The target is AAEL012544-PA from Aedes aegypti.

Target sequence: MATADAKMNPSISSAGVQAGTPKTLNFGVFENYVAGDDFEVYEERMTQHFLLHDVPEERKVAFLLTPLGMDTYAILKKLLQPVNPSTKRYERLVLTLKRHFRQK

Starting binder sequence: SDNYRLPSGMTYKEFIAKNYKKVTKVAKFYESLDSPLLKQYAKQLRSILDELEAASKKPLTKKDRTVVRAVVADAKDLVKQGYEVLIKEANN

Backbone model:
Amino acid sequence: MATADAKMNPSISSAGVQAGTPKTLNFGVFENYVAGDDFEVYEERMTQHFLLHDVPEERKVAFLLTPLGMDTYAILKKLLQPVNPSTKRYERLVLTLKRHFRQK
Amino acid sequence: SDNYRLPSGMTYKEFIAKNYKKVTKVAKFYESLDSPLLKQYAKQLRSILDELEAASKKPLTKKDRTVVRAVVADAKDLVKQGYEVLIKEANN
């Protein structure tokens, strides 16, 4: 009569209620960074997101840069001039942001 | 910690020291030239040196070793980009 399937995951199937995933992005949506927050904590949470969604290495830079917000992105551009942030390796971008917001 | 080696066979501490020396030489060279753009590249190379120095003073975790490789790779890109600027400006 009743199956283990119905009891197994009633909240799991509904736990995915979130803002719609963009059709061109199959890796979910991540929380925007608030300028001045502890970037080390933000990076730790982003790392878990990458593990959860199997985000490939080549996507990590775009995934990091998208939710930064205008203020943080402008800071990053100033710190890295004359080089465009999008050409940097993920680890270098993270290190740059961690250092900047740690000093504050 | 200090026992981990790169494919070349050198330790991470040796790798850091070697690249620190190379990057220092290039940064000083770019700083000596009358080029605002090359001075900006030198500033980026100086930021690399700060990170390499920090890494040289502590035991390195697996994550730290990944970061060190990325920092050195970024330094190589900066050196190449600065050299391209140098050639372009010299040809003008």

All structures and binding effects described here are computed predictions that only experiments could confirm.

## Variant 1

The binder edit Q40→M ranks about the same as the starting design. In the binder's second helix, Q40 rests against P82 in a target loop. Methionine keeps that contact and also reaches target Q81, while binder I48 loses its packing against target R92. Side-chain length may matter more here than the amide. The starting design remains the current lead.

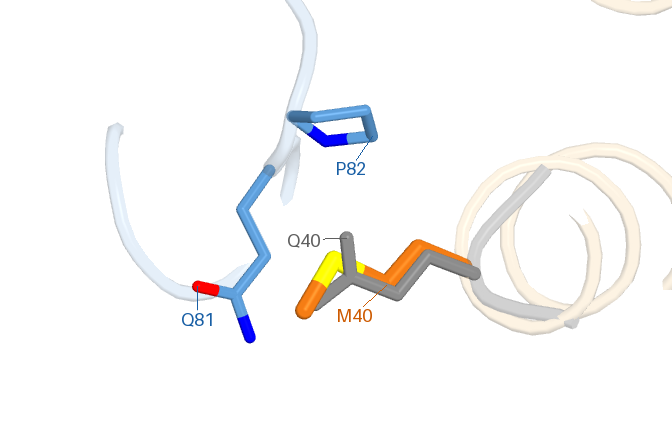
Binder Q40→M beside target Q81 and P82, with the old side chain in gray, the new one in orange and target residues in blue. These views use one predicted model apiece and draw its polar contacts as dashes; the text follows the consensus of the predictions, so the two can differ.

## Variant 2

With Q40→S, predicted binding is much weaker. The complex can no longer be modelled reliably. Since methionine is tolerated, serine is probably too short to cover the ring of target P82.

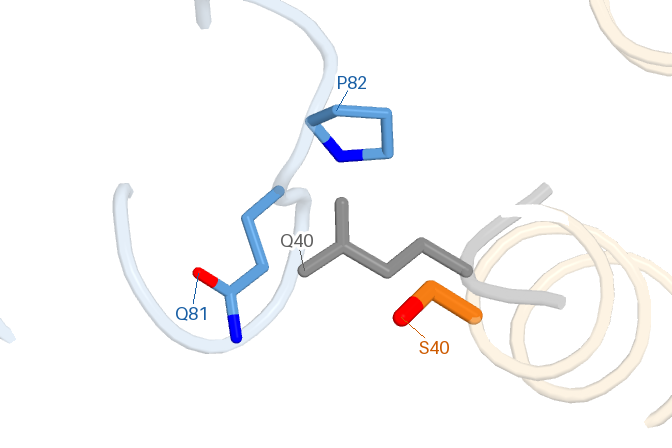
Binder Q40→S with target Q81 and P82.

## Variant 3

Y41→V is predicted to be severely damaging. Binder Y41, also in the second helix, lies against target P82 and V83, and without it no dependable binding mode emerges. Valine is hydrophobic but probably too small to span both loop residues.

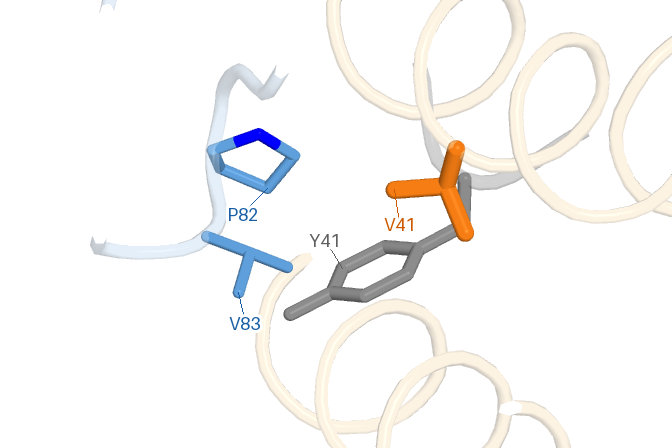
Binder Y41→V with target P82 and V83.

## Variant 4

Y41→I ranks far below the current lead. The binder's placement is again uncertain, so a somewhat larger aliphatic group does not replace tyrosine against target P82 and V83. The broad ring may be needed, and β-branched residues may also suit this helical position poorly.

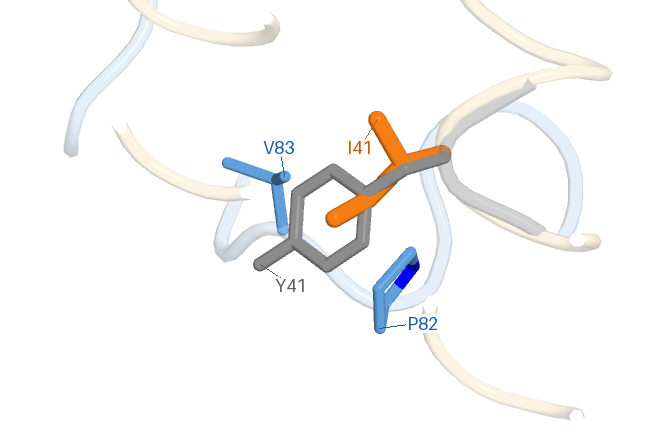
Binder Y41→I, superposed on the earlier pose, with target P82 and V83.

## Variant 5

The pair Y41→F/D74→Q ranks much worse. Phenylalanine keeps the ring but lacks the hydroxyl, while glutamine removes the charge with which D74, in the binder's third helix, pairs with target K88 and R92. No reliable pose results. The lost salt bridges are a plausible cause, but the two edits cannot be separated.

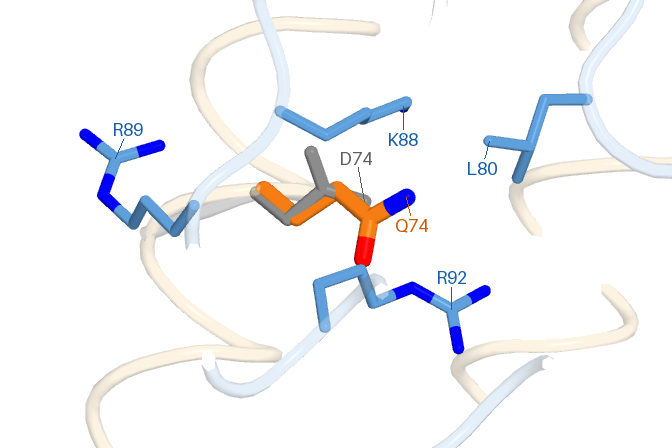
Binder D74→Q, superposed on the earlier pose, with target L80, K88, R89 and R92.

## Variant 6

Predicted binding is far weaker for I48→F/T66→K/D77→A. In the current lead, binder I48 touches target R92, binder T66 touches target E91, and binder D77 forms a salt bridge with target R89. The variant has no well-defined pose. Crowding by phenylalanine or loss of the acid could contribute, and a lysine that might pair with E91 does not rescue the combination.

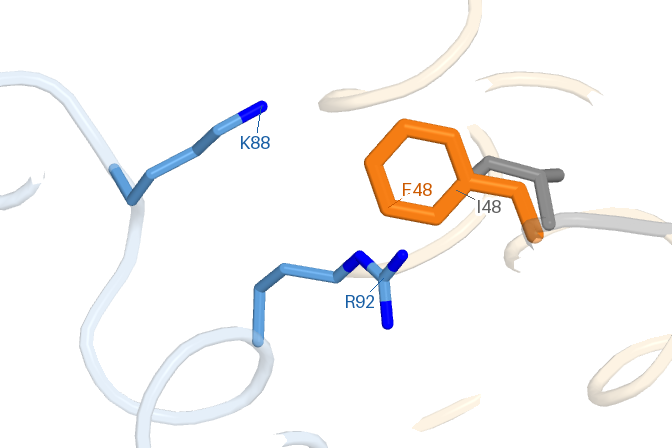
Binder I48→F, superposed on the earlier pose, with target K88 and R92.

## Variant 7

Q44→W/A70→H ranks much lower. Binder Q44 hydrogen-bonds to the backbone of target L79 and Q81 and lies against L80, while the small binder A70 sits against target E91. Tryptophan cannot reproduce an amide's bonding pattern, and both rings demand more room. Either change could explain why the model finds no convincing arrangement.

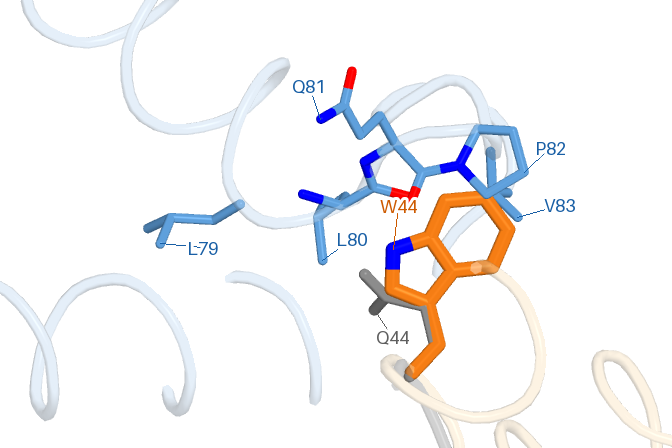
Binder Q44→W, superposed on the earlier pose, with target L79, L80, Q81, P82 and V83.

## Variant 8

E51→D ranks better. In the binder's second helix, E51 lies against target L95 and R99 and forms a salt bridge with R99. Aspartate keeps that bridge and the L95 contact, and adds a bridge to target R92. The shorter side chain appears to hold its charge between the two arginines. Binder Q40 also gains contact with target Q81, and binder Q44 a hydrogen bond to the backbone of target L80. This variant becomes the current lead.

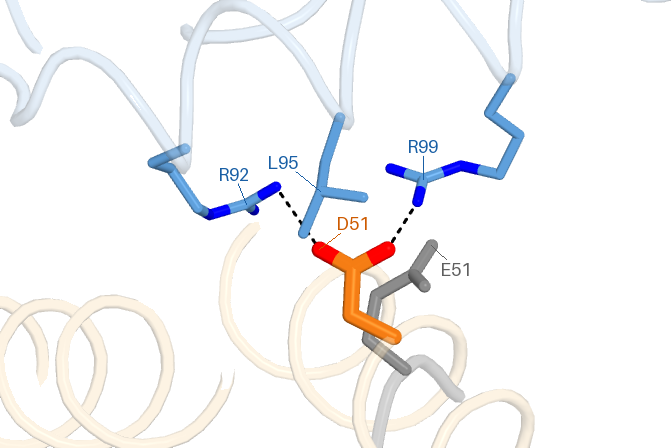
Binder E51→D with target R92, L95 and R99.

## Variant 9

Y41→N/D51→N/D77→N is predicted to be highly damaging. The edits remove the binder's ring from the target loop and neutralize the acids facing target R92, R99 and R89. Asparagine can hydrogen-bond but cannot form salt bridges. The pose becomes unreliable, and the blame cannot be assigned to any one edit.

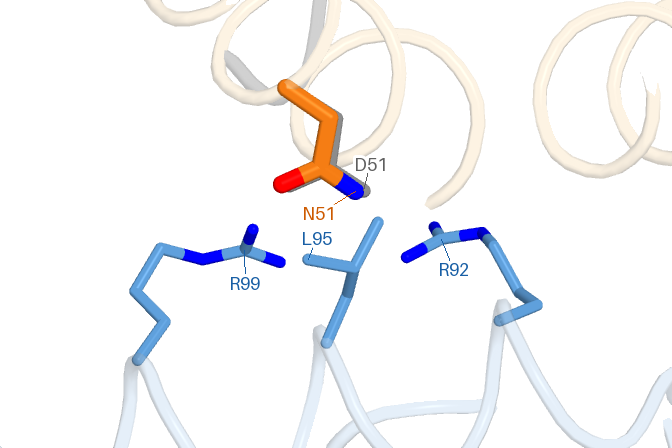
Binder D51→N, superposed on the earlier pose, with target R92, L95 and R99.

## Variant 10

The combination D51→E/L78→N ranks far worse than the current lead. Restoring glutamate makes this the starting design with only L78→N added, which implicates that edit in the loss of a defined pose. Binder L78 only grazes target V83 and K88, so its direct contacts explain little. A polar residue here may disturb the packing of the binder's third helix.

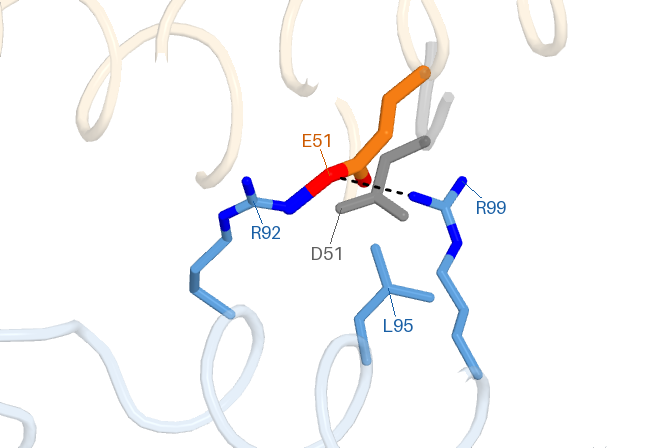
Binder D51→E with target R92, L95 and R99.

## Variant 11

With Q40→R/V67→Y/D77→M, predicted binding is much weaker. Binder V67 sits against E91 and L95 on a target helix, where tyrosine may be too bulky. Methionine forfeits the salt bridge to target R89, and arginine brings a positive charge beside target Q81 and P82. No trustworthy pose is available to distinguish these effects.

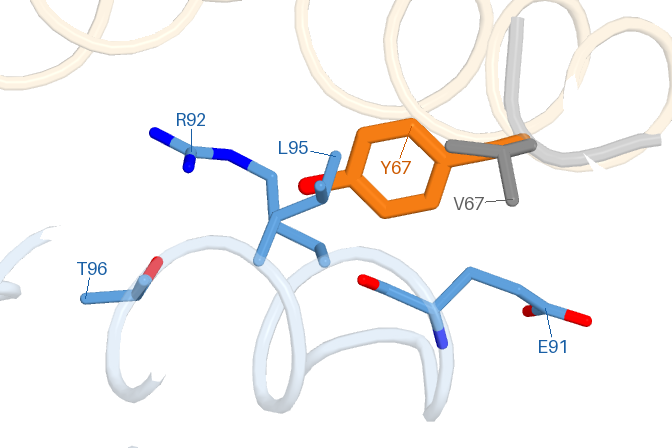
Binder V67→Y, superposed on the earlier pose, with target E91, R92, L95 and T96.

## Variant 12

V26→I/A55→L/V67→I ranks higher. Binder positions 26 and 55, in the first and second helices, make no consistent target contact before or after. Binder I67 still touches target E91 but not L95, and binder Q44 loses its hydrogen bond to the backbone of target L80. The contacts do not explain the gain, though larger hydrophobic side chains may pack the binder's own helices better. All three edits enter the current lead.

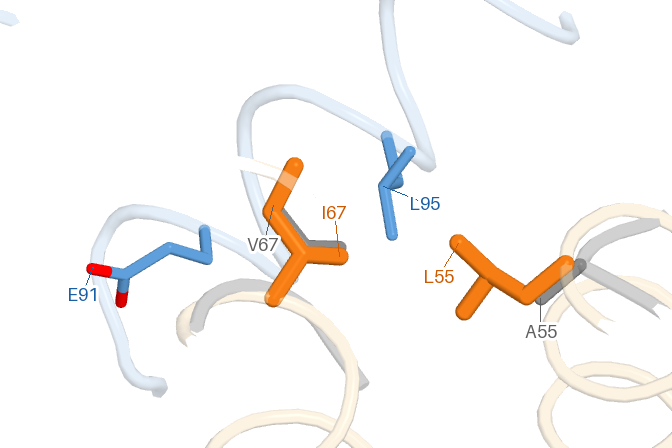
Binder V67→I and A55→L with target E91 and L95.

## Variant 13

T24→S is predicted to be tolerated, with essentially no change in rank. Neither side chain engages the target steadily from the binder's first helix, which fits a neutral result. Binder Q40 picks up contact with target P82, without evident benefit. The edit is not kept.

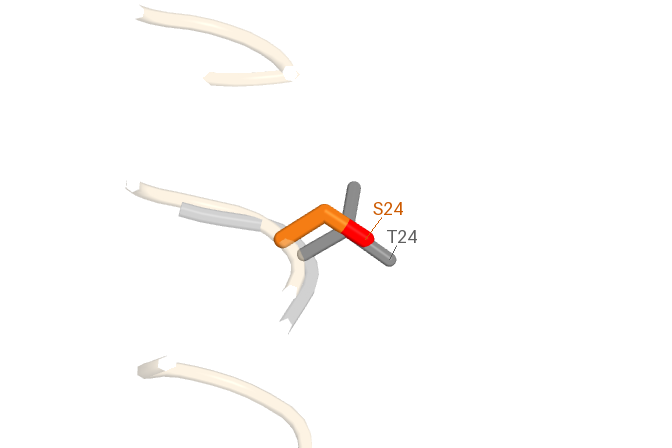
Binder T24→S, with no target residue close enough to be drawn.

## Variant 14

Y41→E/D50→F ranks far lower. Glutamate puts a charge where the binder's tyrosine meets the nonpolar ring of target P82, and phenylalanine replaces an acid that now only brushes target R99. The docking becomes uncertain. The earlier single edits make position 41 the likelier cause, although D50→F may contribute.

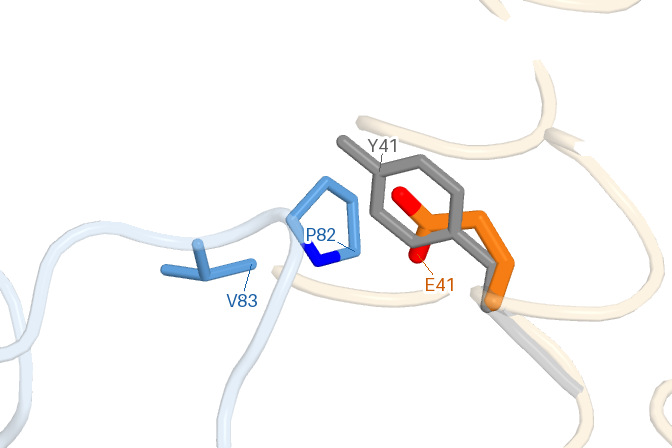
Binder Y41→E, superposed on the earlier pose, with target P82 and V83.

## Variant 15

K28→D/I48→D is predicted to be advantageous. Binder I48 merely lies against target R92, whereas D48 forms a salt bridge with it. Neighbouring contacts shift: binder S47 trades its hydrogen bond to R92 for a backbone hydrogen bond with target R99, and binder D74 loses its bridge to R92 and its packing against target K88.

Binder position 28 has no lasting target contact with either residue, but the added negative charge may complement this basic surface from a distance. The new bridge is a plausible source of the gain, though neither edit is tested alone. Both join the current lead.

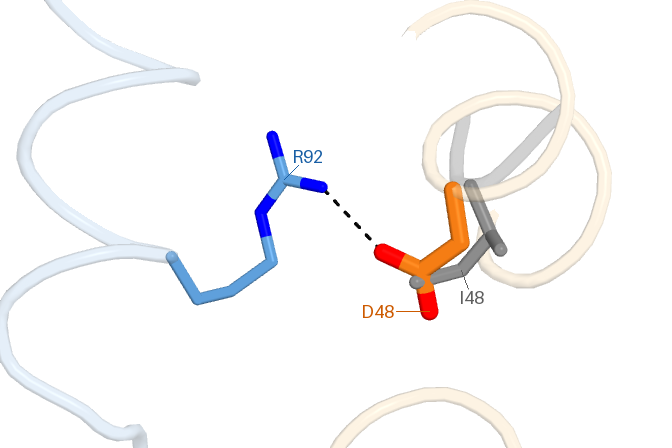
Binder I48→D with target R92.

## Variant 16

D48→N/I67→N/L78→M ranks about level with the current lead. Binder N48 replaces the salt bridge to target R92 with a hydrogen bond, N67 touches target L95 as I67 does in the current lead, and M78 settles against target V83. Binder Q44 and D74 gain contacts with target K88, as does binder T66 with target E91. These may offset the lost bridge, or a polar partner for R92 may suffice. The edits are not kept.

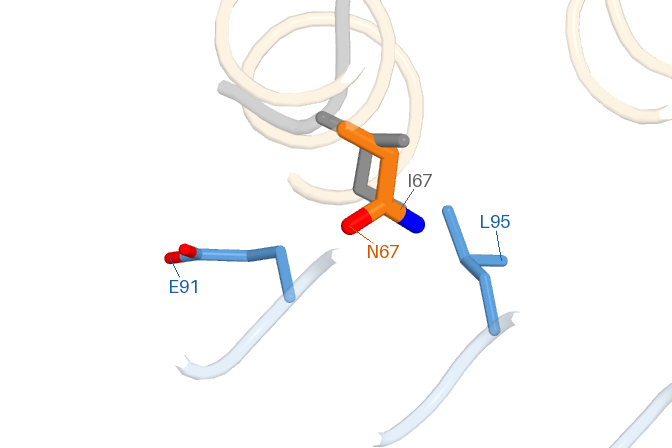
Binder I67→N with target E91 and L95.

## Final design

Variant 15 is the best design overall and ranks far above the start, with a confidently predicted interface. It carries V26→I/K28→D/I48→D/E51→D/A55→L/V67→I.

Final binder sequence: SDNYRLPSGMTYKEFIAKNYKKVTKIADFYESLDSPLLKQYAKQLRSDLDDLEALSKKPLTKKDRTIVRAVVADAKDLVKQGYEVLIKEANN

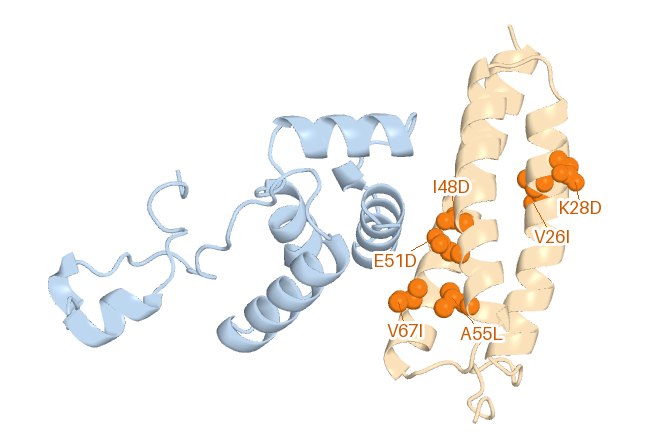
The final complex, with the target in pale blue, the binder in pale orange and side chains that differ from the start as orange spheres.

## What the predictions favor

The predictions favor acidic side chains facing the target's basic patch. Binder D51 bridges target R92 and R99, and is preferred to glutamate. Binder D48 pairs with target R92, D74 with K88 and D77 with R89, while binder S47 hydrogen-bonds to target R99. Variants that remove the charge at binder position 51, 74 or 77 all rank far worse, though each carries other edits. Position 48 accepts asparagine in the one combination tried.

At the target's P82 and V83 loop, the predictions favor tyrosine at binder position 41 and a long side chain, glutamine or methionine, at 40. Binder L37 adds packing against P82, and binder Q44 supplies an amide for the backbone of target L79 and Q81. On the binder's third helix, I67, A70 and A73 fit against target L95, E91 and R89, respectively. Binder K63 pairs with target E43, despite lying near the like charge of target K98.

The clearest edits to avoid are serine at binder position 40, valine or isoleucine at 41, and asparagine at 78, where leucine or methionine fits. Rings at binder positions 44, 48, 67 and 70 are also suspect, although they appear only in combinations.